# Editing a minibinder against the thioesterase THEM4

The target is a bacterial acyl-coenzyme A thioesterase, THEM4, or possibly one domain of it: MANTTWESFSVTQPQQTSADCFVCGVENESGLRARFFELENGEVAARFTVPEIHNGYPGRAHGGVSGALLDEVIGRAIILLDPEVWGVTVEFTVRFRKPIPTVTLLTARGRVTENGGRRFTGAGELYLPDGVVAATATGIYIKLPLDRIVDTSDADRHSLLEAGWRRRSLPDDPREFRFPTPTNR

The starting binder has 69 residues: NDLDPRQVMRVLLQLLNELDEKGIRNATATIIFRDKAGRLVRARGTSRADPDDPDGRIVTYTFKIISIQ

A model of the two together, with the target as the first chain:
């Protein structure tokens, strides 16, 4: 077994889901269906699987997928500090260190690294099952109230109610996440 | 022309990743699109080999909104 040291963090609550988003849409059969969880250490964890349809090569996900996932988990970290706010990406940097597989349960984590009045900065990592960091990212986000993010010109009151931005618990949800202890960056 | 910046970011990062697979590791792509509010958005994606990677395997991709009109 590798000489990786692991640290566990308890889940405090699941984060909100959506219906159709590519990353977090629970009803999007072509998406990642990623689930997001708040942790006792002040971070957000994600778990997800990349369907084979999103390969770049057989068994290997497109790099755009890992970027989208990392952007989501980092942006969601603001919810821990202010649940009525959404982060809108202004700048995003990702370092791809290793390819990620399709059809494999993967995890990521994200956190706020600097919280300003109108914006925040965050960081995150995506892990392979053995704890190797496959990608890292940082981002700069503008804080907006959730009601401004929903495009009212496209608003269908029925569709908004069906999309339901709410916390959902499932019987098989993880109660903790394990991550490798950070090494020198 | 009614695009979400996250969708545009995904496309740019995917393109830069595909160029890296072909050995092109220092590239810049700019895209102009209309967002859902009808504003003209200029965004840039860049790739650069990571100067701090001793093995030369890591490529850094950056996405940035340049302007909104």

The site combines a helical surface, including the target's Gly64, Asp71 and Glu72, with a strand running through its Val90 to Phe96. The binder's first helix lies against this surface, while its third strand pairs with the target's strand through backbone hydrogen bonds.

Every structure here, and every gain, loss or lack of change in binding, is a computational estimate rather than a measurement. Each trial edits the parent sequence, the best binder so far, and edits are carried forward only if predicted binding improves.

## The strand pairing and the charged contacts

Trial 1 changes the binder's Lys64, which lies against the target's Glu91, to Arg. Predicted binding is essentially unchanged. The arginine only grazes the target's Val90 and Glu91, so one long positive side chain seems to serve about as well as the other.

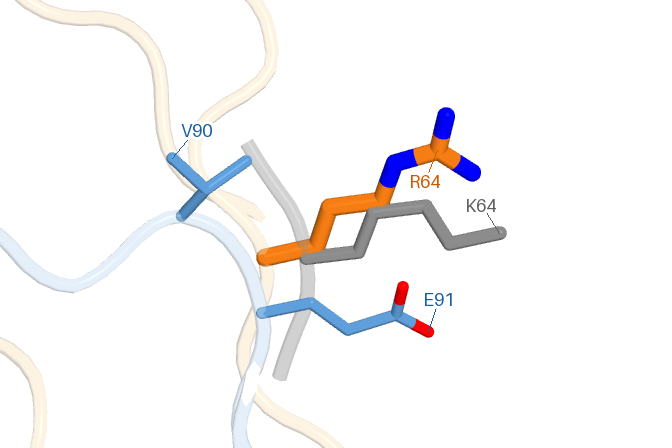
Lys64 to Arg near the target's Val90 and Glu91, with the old side chain gray, the new one orange and target residues blue. Here and below, any dashes link polar atoms that lie close in one sampled model; a bond that most other predictions lack is treated as absent in the text.

Trial 2 combines Arg6 to Ile, Glu21 to Arg and Ile58 to Val. Arg6 forms salt bridges with the target's Asp71 and Glu72, Glu21 brushes its Tyr57, and Ile58 rests on its Arg95 and Arg97. Predicted binding is greatly reduced, and the binder cannot be placed reliably. Setting a nonpolar side chain beside the acidic pair is a plausible cause, though this trial cannot separate the edits.

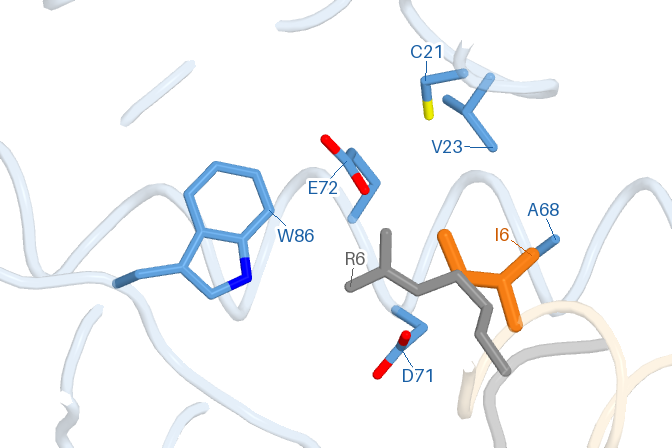
Arg6 to Ile, with the target's Ala68, Asp71, Glu72 and Trp86.

In trial 3, the binder's loop residue Asp50, salt-bridged to the target's Arg95, becomes Asn. This reduces predicted binding. Asparagine has nearly the same shape but no charge, and hardly reaches Arg95. The binder's strand also loses contacts with the target's Val94, Phe96 and Arg97, suggesting that the salt bridge steadies this end of the pairing.

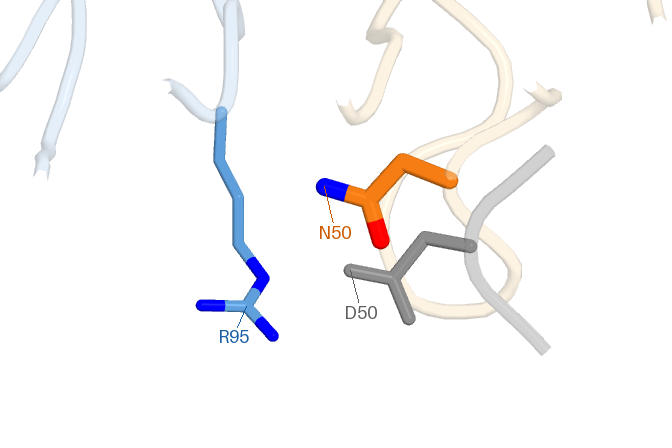
Asp50 to Asn beside the target's Arg95.

Trial 4 edits Arg6 to Gln, at the salt bridges to the target's Asp71 and Glu72. Predicted binding stays about level. Glutamine hydrogen-bonds to both acids, although the binder's Ile58 loses touch with the target's Arg97. A neutral hydrogen-bond donor can apparently stand in for the positive charge.

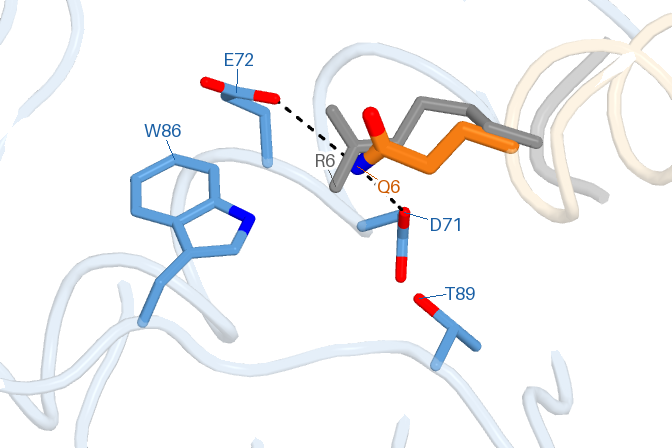
Arg6 to Gln, with the target's Asp71, Glu72, Trp86 and Thr89.

Trial 5 tests Ile58 to Val alone, where the binder meets the target's Arg95 and Arg97. There is no appreciable change in predicted binding. The shorter valine keeps only the Arg97 contact. Because that loss is tolerated, this edit is unlikely to explain trial 2 by itself.

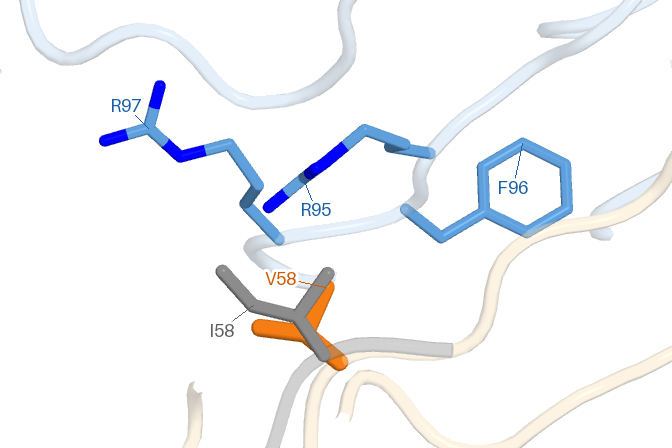
Ile58 to Val, with the target's Arg95, Phe96 and Arg97.

## The helix face and the neighboring strand

Trial 6 joins Arg6 to Gln with Leu13 to Ser and Asn17 to His. Arg6 bridges to the target's acidic pair, Leu13 lightly touches its Gly64, Gly67, Phe92 and Val94, and Asn17 skims its Gly63. A large reduction in predicted binding follows, with no dependable model of the complex. Since Gln6 alone is tolerated, suspicion falls on the other edits: serine removes nonpolar bulk, and histidine may crowd the target's backbone.

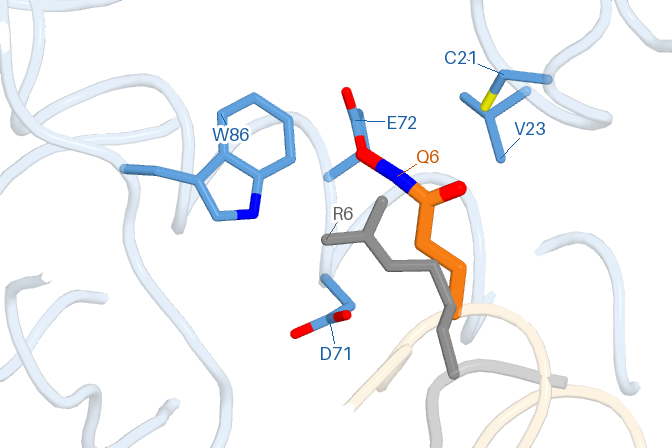
Arg6 to Gln, shown with the target's Cys21, Asp71, Glu72 and Trp86.

Trial 7 changes Met9, which sits against the target's Asp71 and Phe92, to Arg. Predicted binding is reduced. The binder shifts, and Arg9 forms a salt bridge with the target's Asp71 and touches its Thr89, but leaves Phe92. The binder's Arg6 loses its own bridge to Asp71, and its Arg10 and Gln14 lose the target's Gly64 and His62, respectively. New contacts with the target's Glu72, Trp86 and Phe96 apparently do not compensate, which suggests that position 9 suits a nonpolar residue.

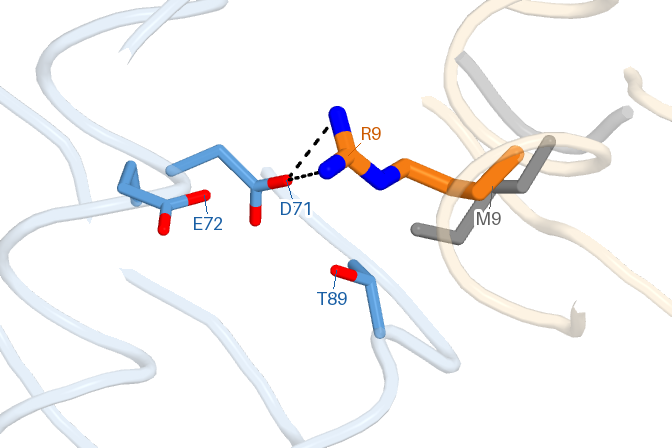
Met9 to Arg near the target's Asp71, Glu72 and Thr89, with the old binder laid onto the new pose.

Trial 8 brings together Asn17 to Asp, Tyr61 to Glu and Phe63 to Trp. Asn17 grazes the target's Gly63, Tyr61 covers its Val94 and Phe96 with a backbone bond to Val94, and Phe63 pairs with the backbone of its Phe92. The set reduces predicted binding and leaves the binder's position uncertain. Replacing an aromatic ring with a charge over nonpolar residues could be costly, but no edit is isolated.

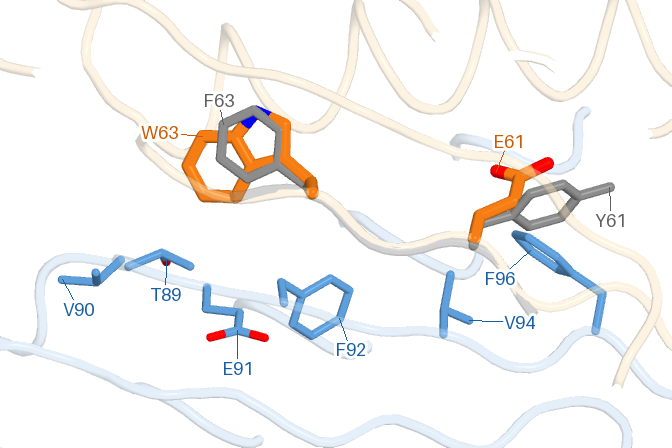
Tyr61 to Glu and Phe63 to Trp, with the target's Val90, Phe92, Val94 and Phe96.

Trial 9 edits the binder's strand with Thr62 to Ser, Phe63 to Met and Ile65 to Phe. The old residues hydrogen-bond to the target's Thr93, Phe92 and Val90, respectively, and Ile65 also leans on Val90. Predicted binding is effectively unchanged. All these bonds survive, Met63 nestles against the target's Phe92, and Phe65 lies on its Thr89. The tolerance probably reflects a retained hydroxyl at position 62 and backbone bonds that need no particular side chain.

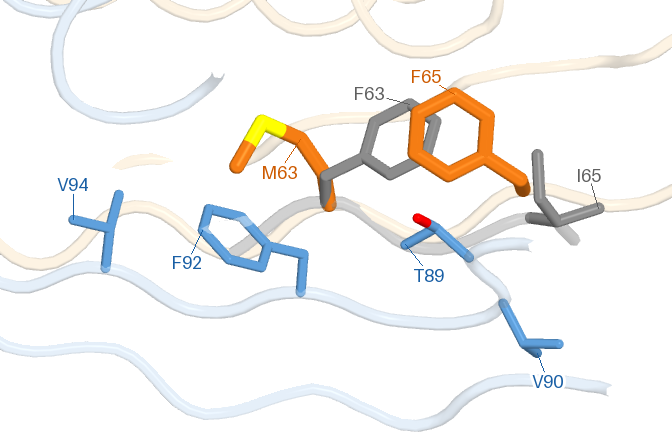
Phe63 to Met and Ile65 to Phe, with the target's Thr89, Val90, Phe92 and Val94.

Trial 10 makes the edits Arg6 to Asn, Arg10 to Glu and Asn17 to Met. Arg6 engages the target's Asp71 and Glu72, Arg10 lies against its Phe22 and Gly64, and Asn17 just reaches its Gly63. Predicted binding is reduced, and no trustworthy pose emerges. Removing two positive charges and adding a negative one near an acidic patch is a likely cause, though Met17 may contribute.

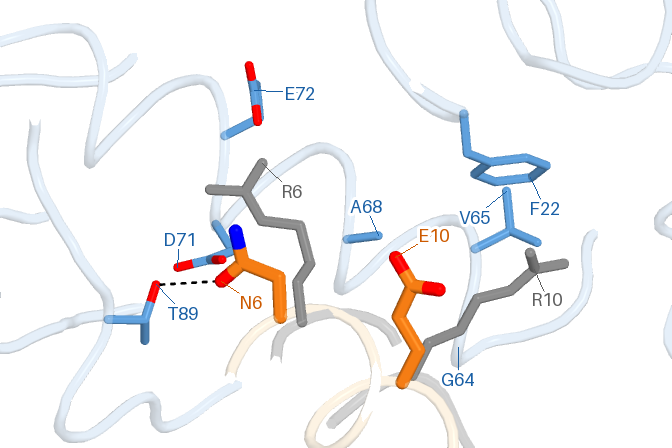
Arg6 to Asn and Arg10 to Glu, with the target's Phe22, Gly64, Asp71 and Glu72.

Trial 11 changes Met9, the binder's contact with the target's Asp71 and Phe92, to Lys. The result is reduced predicted binding, with no clear placement of the binder. Together with Arg9, this suggests that a positive charge fits poorly beside the Phe92 ring despite the nearby acid.

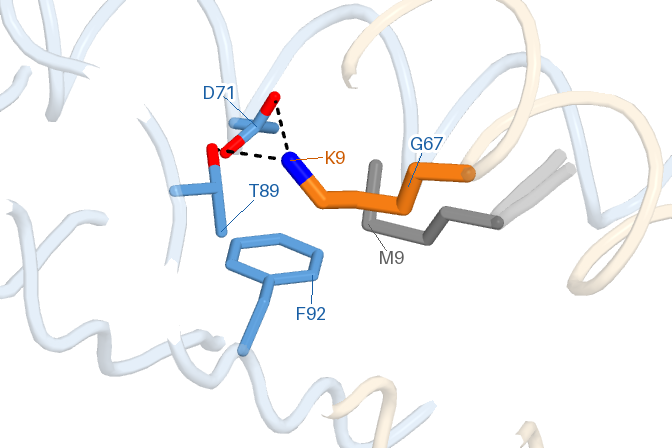
Met9 to Lys, with the target's Gly67, Asp71, Thr89 and Phe92.

## The strand near the target's Val90

Trial 12 edits Ile65 to Leu. The isoleucine rests on the target's Val90 and hydrogen-bonds to its backbone. Predicted binding is improved, and this becomes the parent sequence. Leu65 has no lasting target contact, because the strand slides by two residues: the binder's Arg57 now pairs with the target's Phe96, Val59 with Val94, and Phe63 with Val90. On the helix, the binder's Leu13 gains contact with the target's Gly63. The benefit seems to come from the new alignment, though the contacts do not explain why leucine prompts it.

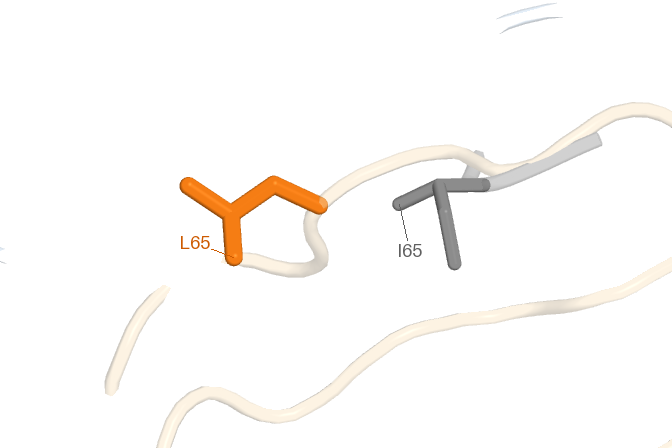
Ile65 to Leu, with the old binder laid onto the new pose and no target residue close enough to draw.

Trial 13 pairs Phe63 to Arg with Leu65 to Ile. Phe63 now lies on the target's Thr89 and bonds to the backbone of its Val90, while Leu65 has no regular partner. Predicted binding improves, and both edits are carried forward. Arg63 keeps the Val90 bond and adds a hydrogen bond to the Thr89 backbone. The binder's Arg57 settles against the target's Phe96, and its Leu13 moves from the target's Gly63 and Gly64 to Gly67. The shifted alignment persists with Ile65 restored and still out of steady contact, so Arg63 is the likelier contributor, although it is not tested alone.

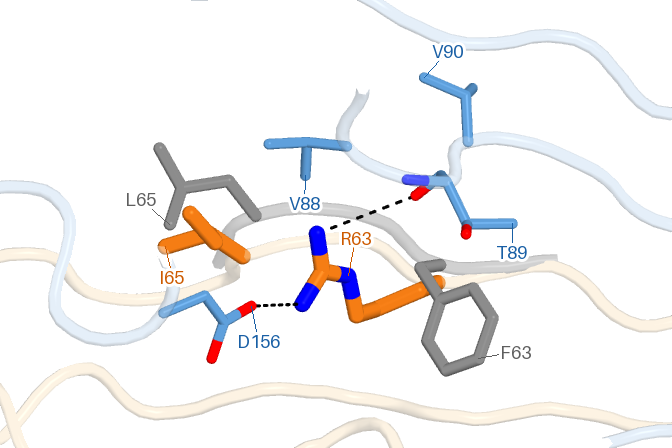
Phe63 to Arg and Leu65 to Ile, with the target's Val88, Thr89, Val90 and Asp156.

## Helix packing and the rim of the site

Trial 14 changes Leu16, a binder helix residue with no consistent target contact, to Tyr. Predicted binding is reduced. The tyrosine also stays off the target, while the binder's Leu13 gains the target's Phe96 and its Tyr61 loses Phe92. The larger ring may disturb packing within the binder, but the contacts give no direct explanation.

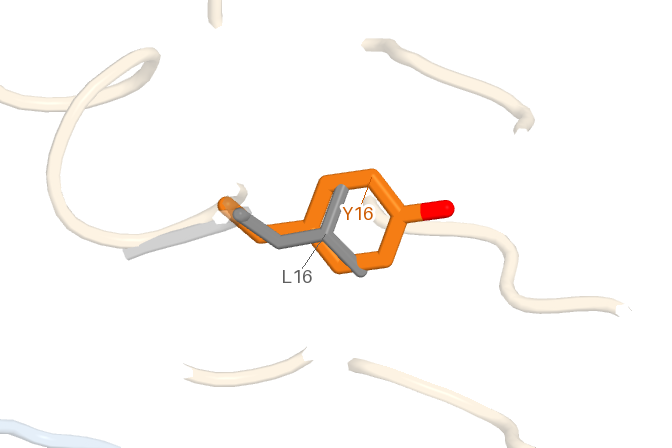
Leu16 to Tyr, with no target residue near enough to draw.

Trial 15 combines Leu13 to Met with Asp50 to Ser. Leu13 sits over the target's Gly67, and Asp50 forms the salt bridge to its Arg95. Together they reduce predicted binding. Met13 reaches the target's Phe92 and Val94, whereas Ser50 scarcely meets Arg95. Losing the bridge fits the result with Asn50, so methionine is not necessarily the cause.

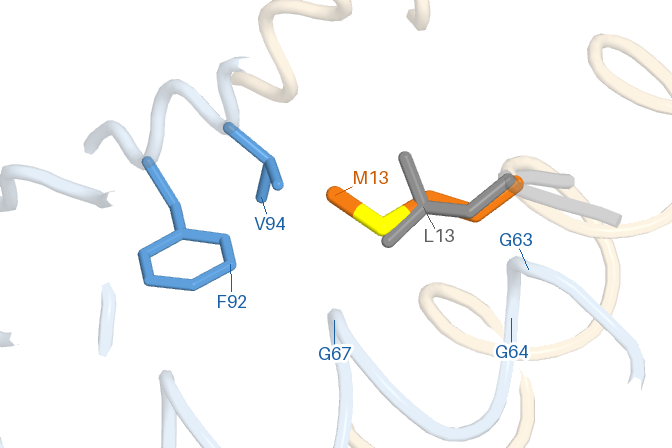
Leu13 to Met, with the target's Gly64, Gly67, Phe92 and Val94.

In trial 16, the edits are Arg6 to Met and Ile58 to Trp. In this parent sequence, Arg6 bridges to the target's Glu72 and Ile58 touches its Arg95. Predicted binding is reduced by the pair. Met6 makes only glancing contact with the target's Asp71, Glu72 and Thr89, while Trp58 spreads over its Thr93 and Arg95. Methionine cannot donate hydrogen bonds as arginine and glutamine do, which may explain the loss, though tryptophan could share responsibility.

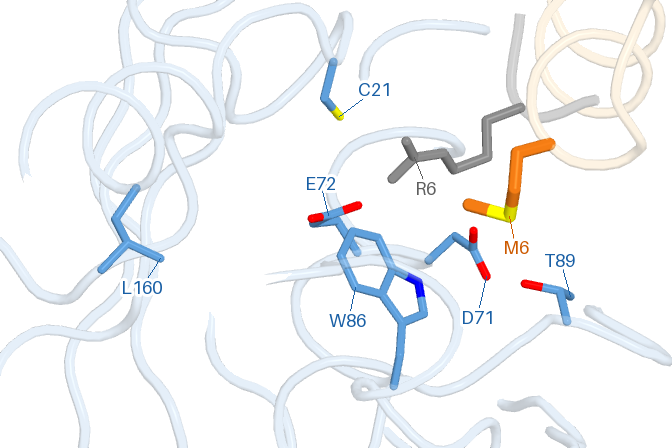
Arg6 to Met, with the target's Asp71, Glu72, Trp86 and Thr89.

Trial 17 changes Gln14 to Asn and Ala37 to Ser. Gln14 touches and hydrogen-bonds to the target's His62, and Ala37, in a loop, brushes its Ser153. Predicted binding remains about the same. Asn14 stays against His62 but bonds to the backbone of the target's Gly64 instead, and Ser37 grazes its Asp151. The binder's Glu21 also settles on the target's Tyr57. Trading one hydrogen bond for another appears roughly neutral.

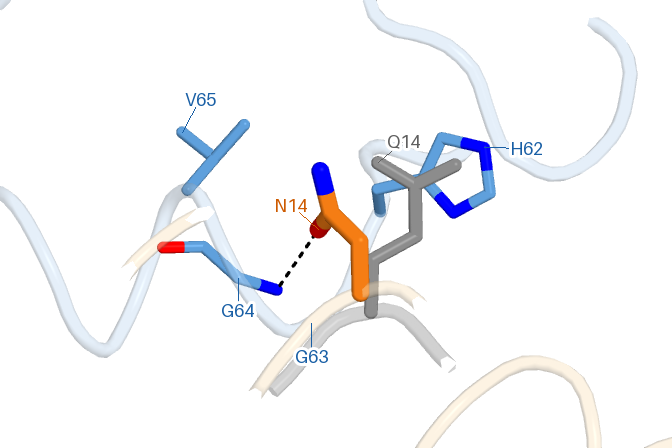
Gln14 to Asn, with the target's His62, Gly63, Gly64 and Val65.

Trial 18 combines Met9 to Leu, Thr46 to Val and Arg57 to Glu. Met9 contacts the target's Asp71 and Phe92, Thr46 has no steady target partner, and Arg57 lies against its Phe96 with a backbone bond. Predicted binding is improved, and all three edits are kept. Leu9 and Glu57 preserve their predecessors' contacts, Val46 stays away from the target, and the binder's Leu13 gains the target's Phe92 and Val94. Leucine may tighten the nonpolar packing, valine may stabilize the binder's second strand, and glutamate may suit the target's nearby arginines. None can be credited individually.

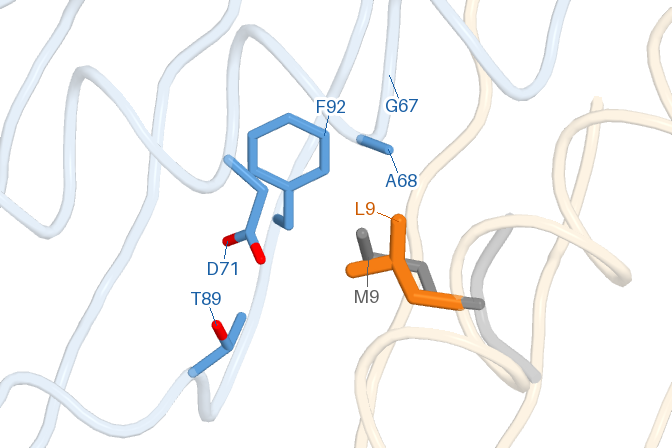
Met9 to Leu, with the target's Gly67, Ala68, Asp71, Thr89 and Phe92.

## The whole interface

The best design comes from trial 18 and differs from the start by Met9 to Leu, Thr46 to Val, Arg57 to Glu and Phe63 to Arg. Its predicted binding is greatly improved over the start, and its interface is modelled with confidence.

Its sequence is: NDLDPRQVLRVLLQLLNELDEKGIRNATATIIFRDKAGRLVRARGVSRADPDDPDGEIVTYTRKIISIQ

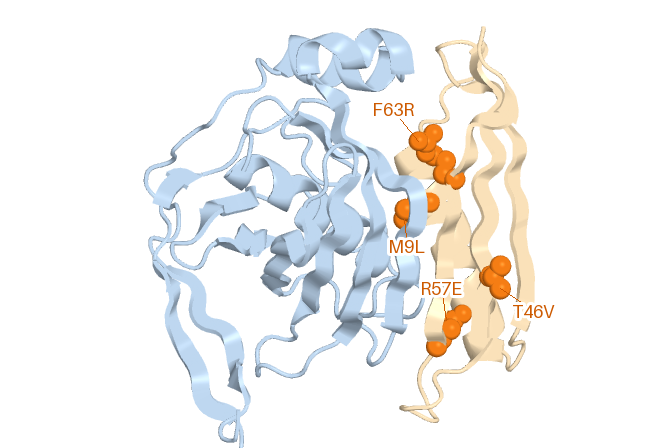
The final complex, with the target pale blue, the binder pale orange and side chains that differ from the start as orange spheres.

The predictions favor a binder strand whose positions 57, 59, 61 and 63 pair with the backbone of the target's Phe96, Val94, Phe92 and Val90, respectively. In the best design, the binder's Val59 and Tyr61 cover the target's aromatic rings, and its Arg63 adds a bond to the target's Thr89 backbone. Beside the strand, an acidic residue at binder position 50 is favored as a partner for the target's Arg95.

On the binder's helix, the predictions favor nonpolar side chains at positions 9 and 13, both leucine in the best design, against the target's Phe92 and its surroundings. Position 6 suits a long hydrogen-bond donor, arginine or glutamine, facing the target's acidic pair. Position 14 accepts either amide beside the target's His62. The binder's Arg10 and Asn17 cover the surface around the target's Gly63 and Gly64, though neither is tested alone.

The clearest things to avoid, by these predictions, are a positive charge at binder position 9, loss of the acid at 50 and tyrosine at 16. Nonpolar residues at 6, serine at 13 and glutamate at 10 or 61 also look unfavorable, but that evidence comes only from combined edits.